# A minibinder against a hydrolase from Actinomycetota

Target hydrolase: MIDLSADGHVHTAFSSGRDSVSVLVAAAEQAGLTELTFADRVGPDTSWLPPYLASIQRAQQRTDVVLRRGVEVEAIGIDGWLAFPSDLSGLEVISVGLNRLPLPAGLLSPDAVRGLVDNGTMRALDVIDQVVTVTGLAVERVSRYAPTRLARPLDFLARSGIDESAVPDAALAELVEALRVNGTVVEVSERHRLPGTRLVRACVEQGVRLVAASDAVRAGEVGVFRYVREVSAALADEAATASAAC

Starting minibinder: DDERILERIYEKYRPVFRKFLAKIANSDDFGPSSNVSKDEVKIFLKGHREYIEVVKSIFRRRRRR

Every structure and binding effect described here was predicted by computation, not measured.

## Trial 1: p.Arg63Leu

The mutation p.Arg63Leu, in the binder's second helix, brought a large predicted gain in binding. The starting design had no reliable placement on the target, whereas the variant docked with Leu63 against target Glu177 and Ala178. A compact hydrophobic side chain probably suited alanine and the aliphatic part of glutamate better than a long, charged one. This variant became the reference.

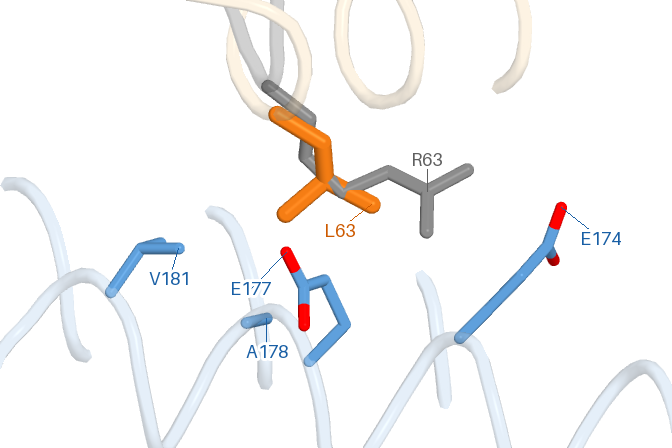
The p.Arg63Leu site near target Glu177 and Ala178, with the old side chain gray, the new one orange and target residues blue. These views use one predicted model apiece and draw its polar contacts as dashes; the description keeps to bonds found in a majority of the models.

## Trial 2: p.Glu3Asp

Shortening an acidic side chain in the first helix with p.Glu3Asp was predicted to be neutral. Neither residue touched the target consistently, and the reference was kept.

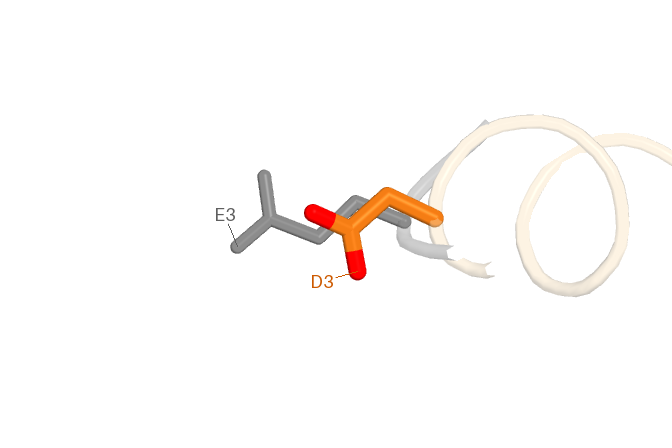
The p.Glu3Asp site, with no target residue close enough to draw.

## Trial 3: p.Phe30Met, p.Phe44Trp, p.Arg49Lys and p.Lys56Tyr

Together, p.Phe30Met, p.Phe44Trp, p.Arg49Lys and p.Lys56Tyr were predicted to impair binding severely. In the reference, the binder's loop residue Phe30 rested on target Leu116, Phe44 grazed target Leu103, and Arg49 and Lys56 formed salt bridges with target Asp126 and Asp129, respectively. The variant lacked a dependable pose and was discarded. Tyrosine could not replace the charge of Lys56, but no mutation could be singled out.

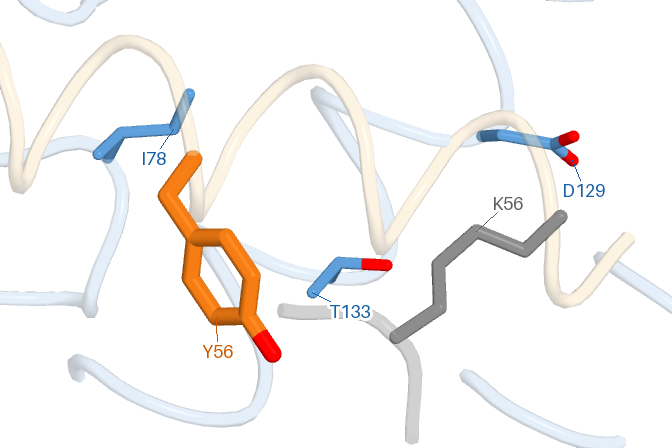
The p.Lys56Tyr site near target Ile78, Asp129 and Thr133, with the variant laid onto the reference pose.

## Trial 4: p.Arg62Phe

The substitution p.Arg62Phe was predicted to be harmful. Binder Arg62 had both leaned on target Glu140 and paired with its charge, despite the nearby target Arg141 and Arg144. Phenylalanine preserved only the packing, suggesting that the salt bridge was worth more than relief from like charges. Elsewhere, binder Leu45 reached target Met122, while binder Tyr10 left target Ala105. Arg62 was retained.

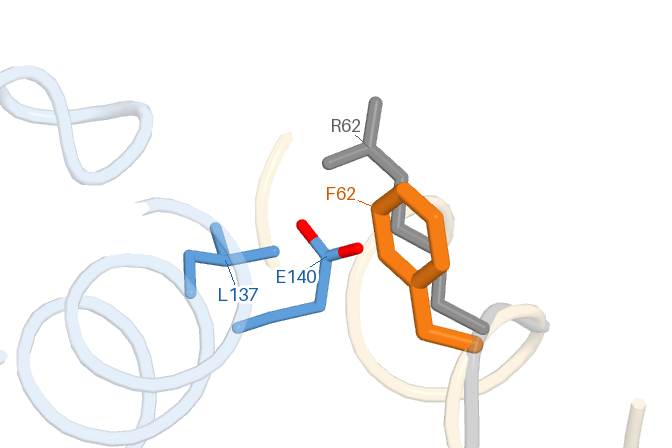
The p.Arg62Phe site beside target Leu137 and Glu140.

## Trial 5: p.His48Lys, p.Arg49Gly and p.Lys56His

A large predicted loss followed p.His48Lys, p.Arg49Gly and p.Lys56His. Binder His48 had touched target Leu103 and hydrogen-bonded to target Gln130, but the variant could not be placed reliably. Giving up the salt bridges to target Asp126 and Asp129 may have contributed, as may putting flexible glycine in a helix. The reference stood.

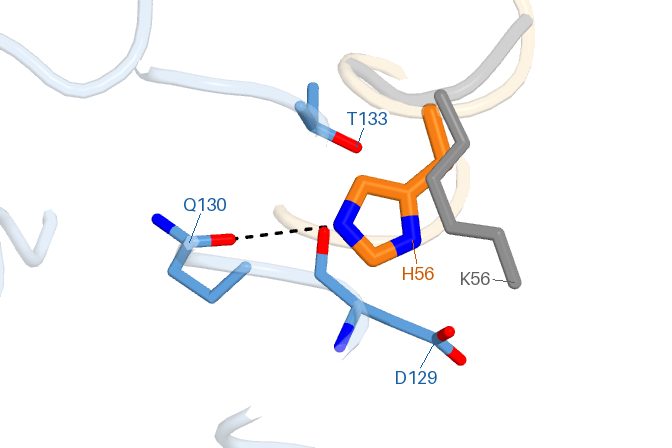
The p.Lys56His site near target Asp129, Gln130 and Thr133.

## Trial 6: p.Arg65Asn

At the binder's C-terminus, p.Arg65Asn was predicted to be harmless, though no improvement. Arg65 had formed a salt bridge with target Glu140, and asparagine made no lasting contact. That bridge was perhaps dispensable because binder Arg62 engaged the same glutamate. The reference was unchanged.

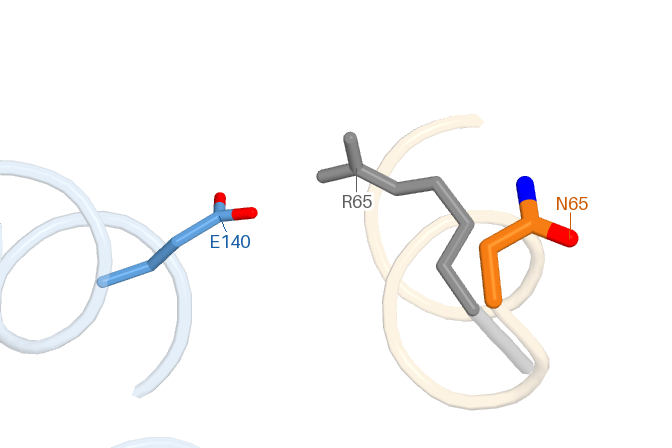
The p.Arg65Asn site near target Glu140.

## Trial 7: p.Ile52Arg and p.Arg65His

The pair p.Ile52Arg and p.Arg65His was predicted to be strongly deleterious. Binder Ile52 had nestled against target Ile78 and Gln130, and the variant had no convincing pose. Since the Arg65 bridge had just proved expendable, the bulky charge at position 52 was the likelier cause, although it was not tested alone. Neither mutation was kept.

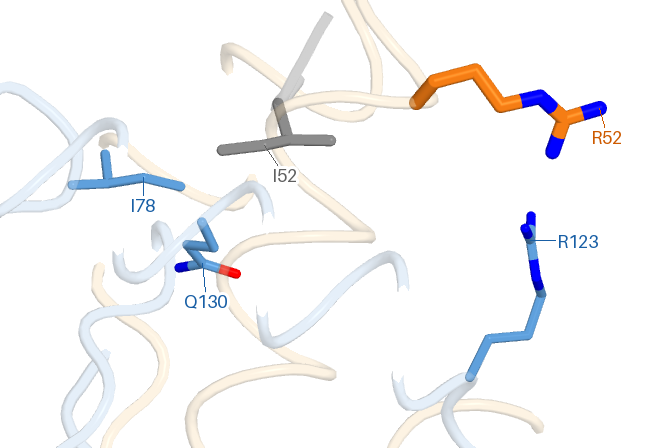
The p.Ile52Arg site near target Ile78, Arg123 and Gln130, with the variant overlaid on the reference pose.

## Trial 8: p.Leu21Val, p.Arg49Glu and p.Leu63Tyr

Combining p.Leu21Val, p.Arg49Glu and p.Leu63Tyr produced a large predicted loss. The set shortened a first-helix side chain lying on target Ala105 and Gly106, reversed the charge facing target Asp126, and enlarged the residue beside target Ala178. With no credible pose to inspect, these effects could not be separated, and the variant was dropped.

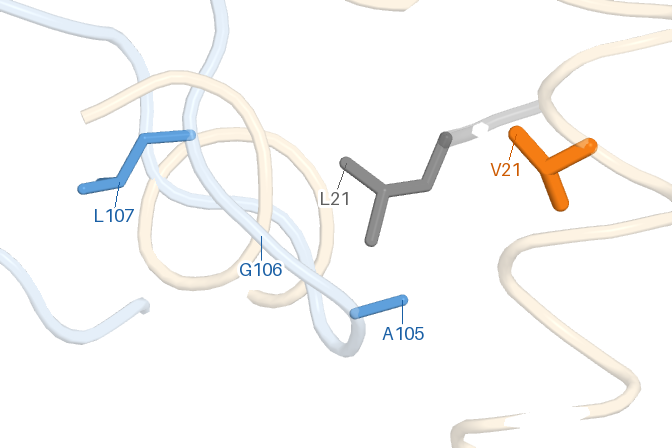
The p.Leu21Val site near target Ala105, Gly106 and Leu107, with the variant laid onto the reference pose.

## Trial 9: p.Pro32Arg, p.Arg60Trp and p.Arg62Tyr

The mutations p.Pro32Arg, p.Arg60Trp and p.Arg62Tyr were predicted to be very harmful. Binder Pro32 had made no consistent contact, but Arg60 and Arg62 had paired with target Glu174 and Glu140, respectively. Uncharged rings could supply neither salt bridge, which may explain why docking became uncertain. The reference remained.

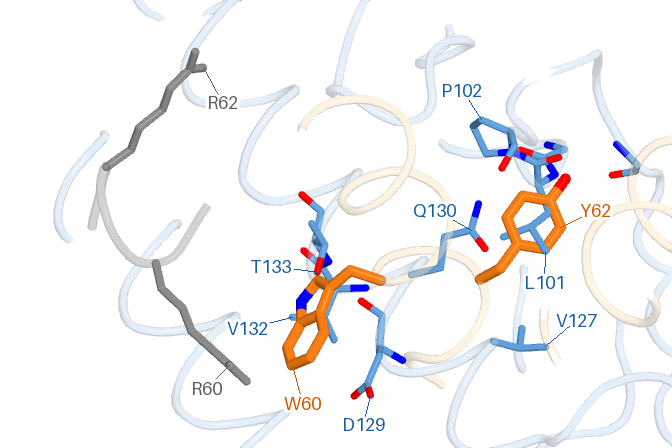
The p.Arg62Tyr and p.Arg60Trp sites in an overlay on the reference pose, with target residues including Leu101, Asp129 and Gln130.

## Trial 10: p.Phe17Met, p.Phe30Trp, p.Phe59Tyr and p.Leu63Ile

Jointly, p.Phe17Met, p.Phe30Trp, p.Phe59Tyr and p.Leu63Ile were predicted to impair binding greatly. Binder Phe17 had covered target Pro104, while binder Phe59 sat among target Val132, Thr133, Gly136, Leu137, Glu174 and Ala178. An added hydroxyl might have fitted poorly in that largely nonpolar patch, but the variant gave no trustworthy pose to confirm this. It was set aside.

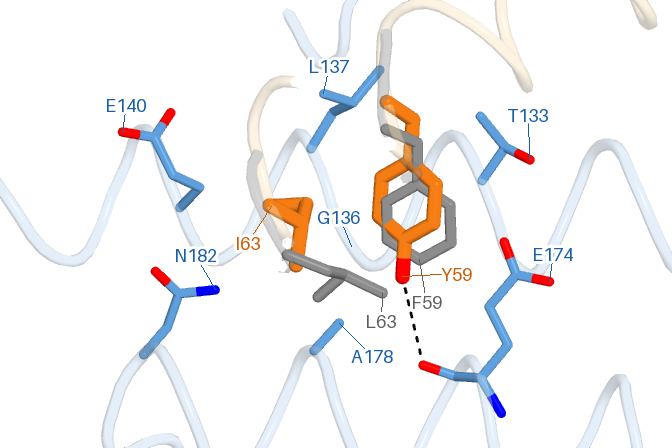
The p.Phe59Tyr and p.Leu63Ile sites near target Thr133, Gly136, Leu137 and Ala178.

## Trial 11: p.Arg62Asn and p.Leu63Gln

Introducing p.Arg62Asn and p.Leu63Gln gave a large predicted loss. These polar amides removed both the charge that met target Glu140 and the hydrophobic side chain that met target Glu177 and Ala178. Either change could have contributed to the absence of a settled pose, and neither was adopted.

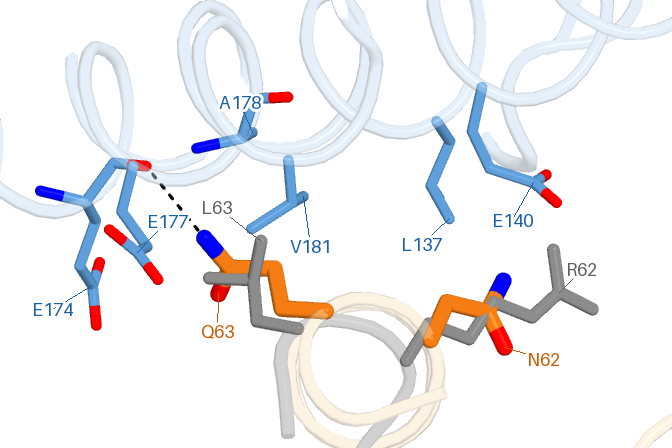
The p.Leu63Gln and p.Arg62Asn sites near target Glu140, Glu177 and Ala178.

## Trial 12: p.Ile24Leu, p.Arg60Ser and p.Arg62Glu

The combination of p.Ile24Leu, p.Arg60Ser and p.Arg62Glu was predicted to be highly deleterious. Binder Ile24 had touched target Leu108, and its replacement was conservative. More plausibly, the pose became unreliable because Ser60 could not form a salt bridge with target Glu174 and Glu62 would repel target Glu140. The reference was retained.

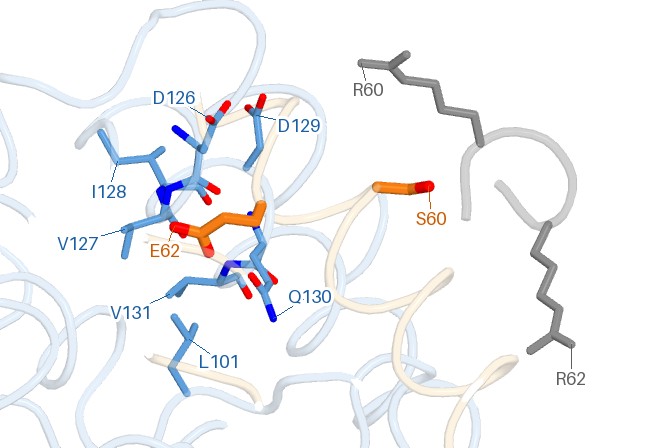
The p.Arg62Glu and p.Arg60Ser sites in an overlay on the reference pose, with target residues including Asp126, Asp129 and Gln130.

## Trial 13: p.Val41Leu, p.Arg60Val and p.Leu63Ile

Taken together, p.Val41Leu, p.Arg60Val and p.Leu63Ile were predicted to impair binding. Binder Leu41 met target Thr121 more fully than valine had, and Ile63 kept leucine's contacts while adding target Glu174. However, Val60 lost the salt bridge to that glutamate, and binder Lys56 slipped off target Thr133. The extra packing apparently failed to compensate, and the variant was rejected.

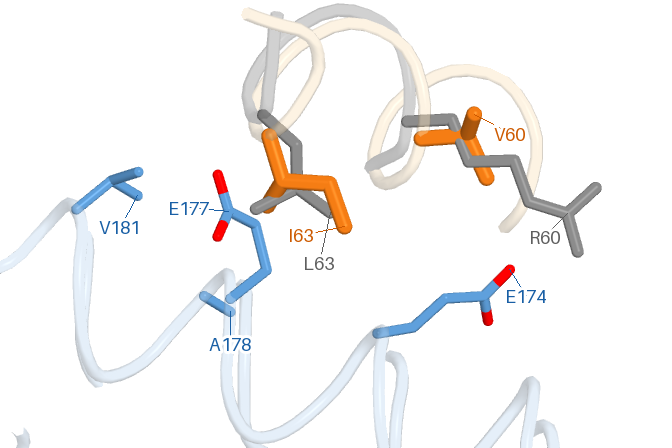
The p.Leu63Ile and p.Arg60Val sites near target Glu174, Glu177 and Ala178.

## Trial 14: p.Tyr10Asn and p.His48Phe

The pair p.Tyr10Asn and p.His48Phe was predicted to improve binding. Binder Phe48 gave up histidine's hydrogen bond to target Gln130 but extended its packing from target Leu103 to Met122 and Asp126. Binder Asn10 only brushed target Pro104, whereas tyrosine had covered both it and Ala105. Better nonpolar burial at position 48 was a plausible, though unisolated, explanation. Both mutations entered the reference.

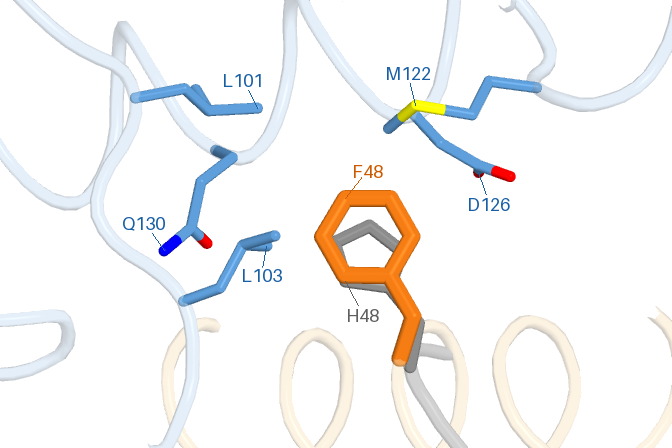
The p.His48Phe site among target Leu101, Leu103, Met122, Asp126 and Gln130.

## Trial 15: p.Glu3Asp, p.Leu45Lys and p.Arg49Glu

A predicted gain came from p.Glu3Asp, p.Leu45Lys and p.Arg49Glu. Binder Lys45 kept leucine's contact with target Thr121 and added a hydrogen bond to the backbone of target Gly120. Binder Glu49 switched salt-bridge partners from target Asp126 to Arg123, so that the unfavorable neighbor was now the aspartate. Binder Asp3, neutral alone earlier, just grazed target Arg141.

The new polar pairings may have driven the gain. The charge reversal had also appeared in trial 8, a reminder that a combination's outcome need not describe each member. This variant became the reference.

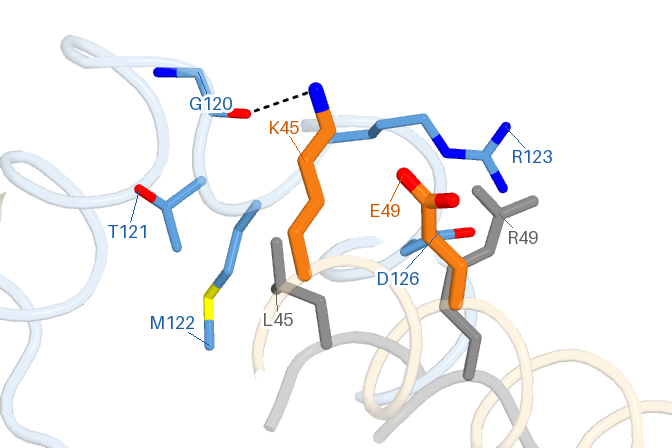
The p.Arg49Glu and p.Leu45Lys sites near target Gly120, Thr121, Arg123 and Asp126.

## Trial 16: p.Leu6Phe, p.Tyr13Phe, p.Tyr51Leu and p.Ile52Val

The set p.Leu6Phe, p.Tyr13Phe, p.Tyr51Leu and p.Ile52Val was predicted to be beneficial. Binder Phe6 reached target Ile78 as well as Asp79, Phe13 stayed on target Pro104, and Val52 preserved contacts with target Asp126 and Gln130. Binder Leu51 kept target Pro104 but lost tyrosine's contacts with Ile78 and Gln130, including the hydrogen bond.

Elsewhere, binder Ile9, Leu21 and Phe44 gained packing on target Ile78, Ala105 and Leu116, respectively. A better overall hydrophobic fit may have been responsible, and all four mutations were carried forward.

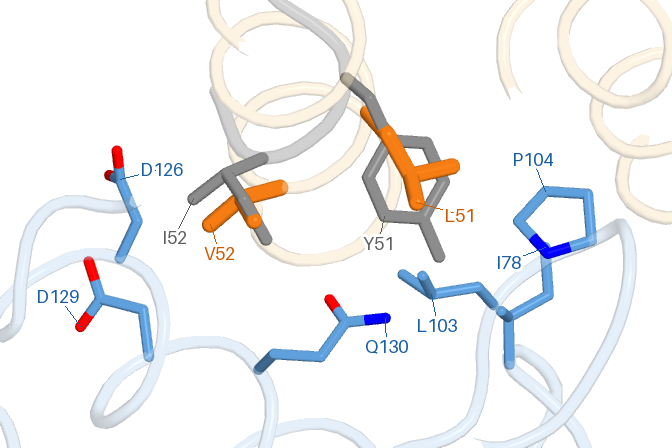
The p.Tyr51Leu and p.Ile52Val sites near target Ile78, Pro104, Asp126 and Gln130.

## Trial 17: p.Arg14Lys

The conservative p.Arg14Lys was predicted to leave binding essentially unchanged. Both binder side chains lay against target Ala105, presumably through their aliphatic stems. Binder Val55 lost contact with target Ile78 without evident cost, and the reference was kept.

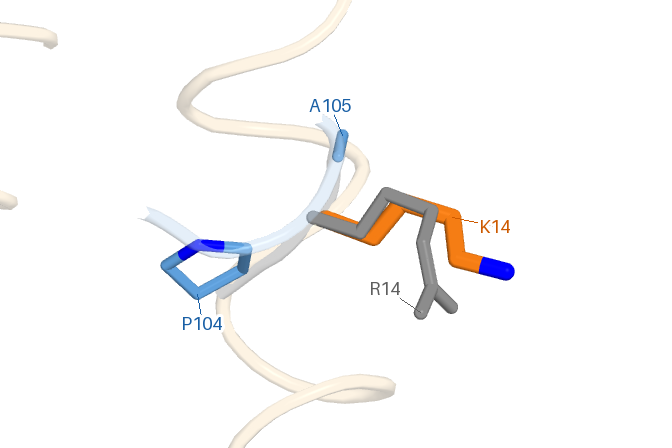
The p.Arg14Lys site beside target Pro104 and Ala105.

## The resulting design

The best design came from trial 16, with a confidently modelled interface and a large predicted gain over the start.

Final minibinder: DDDRIFERINEKFRPVFRKFLAKIANSDDFGPSSNVSKDEVKIFKKGFEELVEVVKSIFRRRLRR

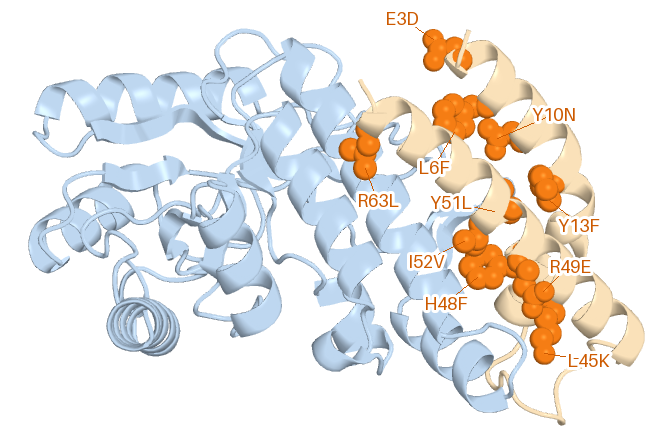
The final complex, with the target pale blue, the binder pale orange and side chains that differ from the start as orange spheres.

## What the target wants from a binder

The predictions favored hydrophobic contact along both binder helices. In the first, Phe6 and Ile9 covered target Ile78, while Phe13, Phe17 and Leu21 lined the target stretch from Leu103 to Leu108. In the second, Phe44 and Phe48 met target Leu103 and Met122, small nonpolar residues served at positions 52 and 55, and Phe59 and Leu63 occupied the target helices around Leu137 and Ala178. Leucine at position 63 had the clearest individual support.

Around this core, the models favored complementary polar partners: binder Lys45 for the target Gly120 backbone, Glu49 for target Arg123, Lys56 for target Asp129, Arg60 for target Glu174 and Arg62 for target Glu140. Binder positions 3, 14 and 65 tolerated the substitutions tested singly.

The predictions argued against removing the positive charge at binder position 62. Less certainly, because the mutations came in groups, they also disfavored losing the charges at 56 and 60, placing arginine at 52, adding a hydroxyl at 59, or putting a polar or aromatic residue at 63.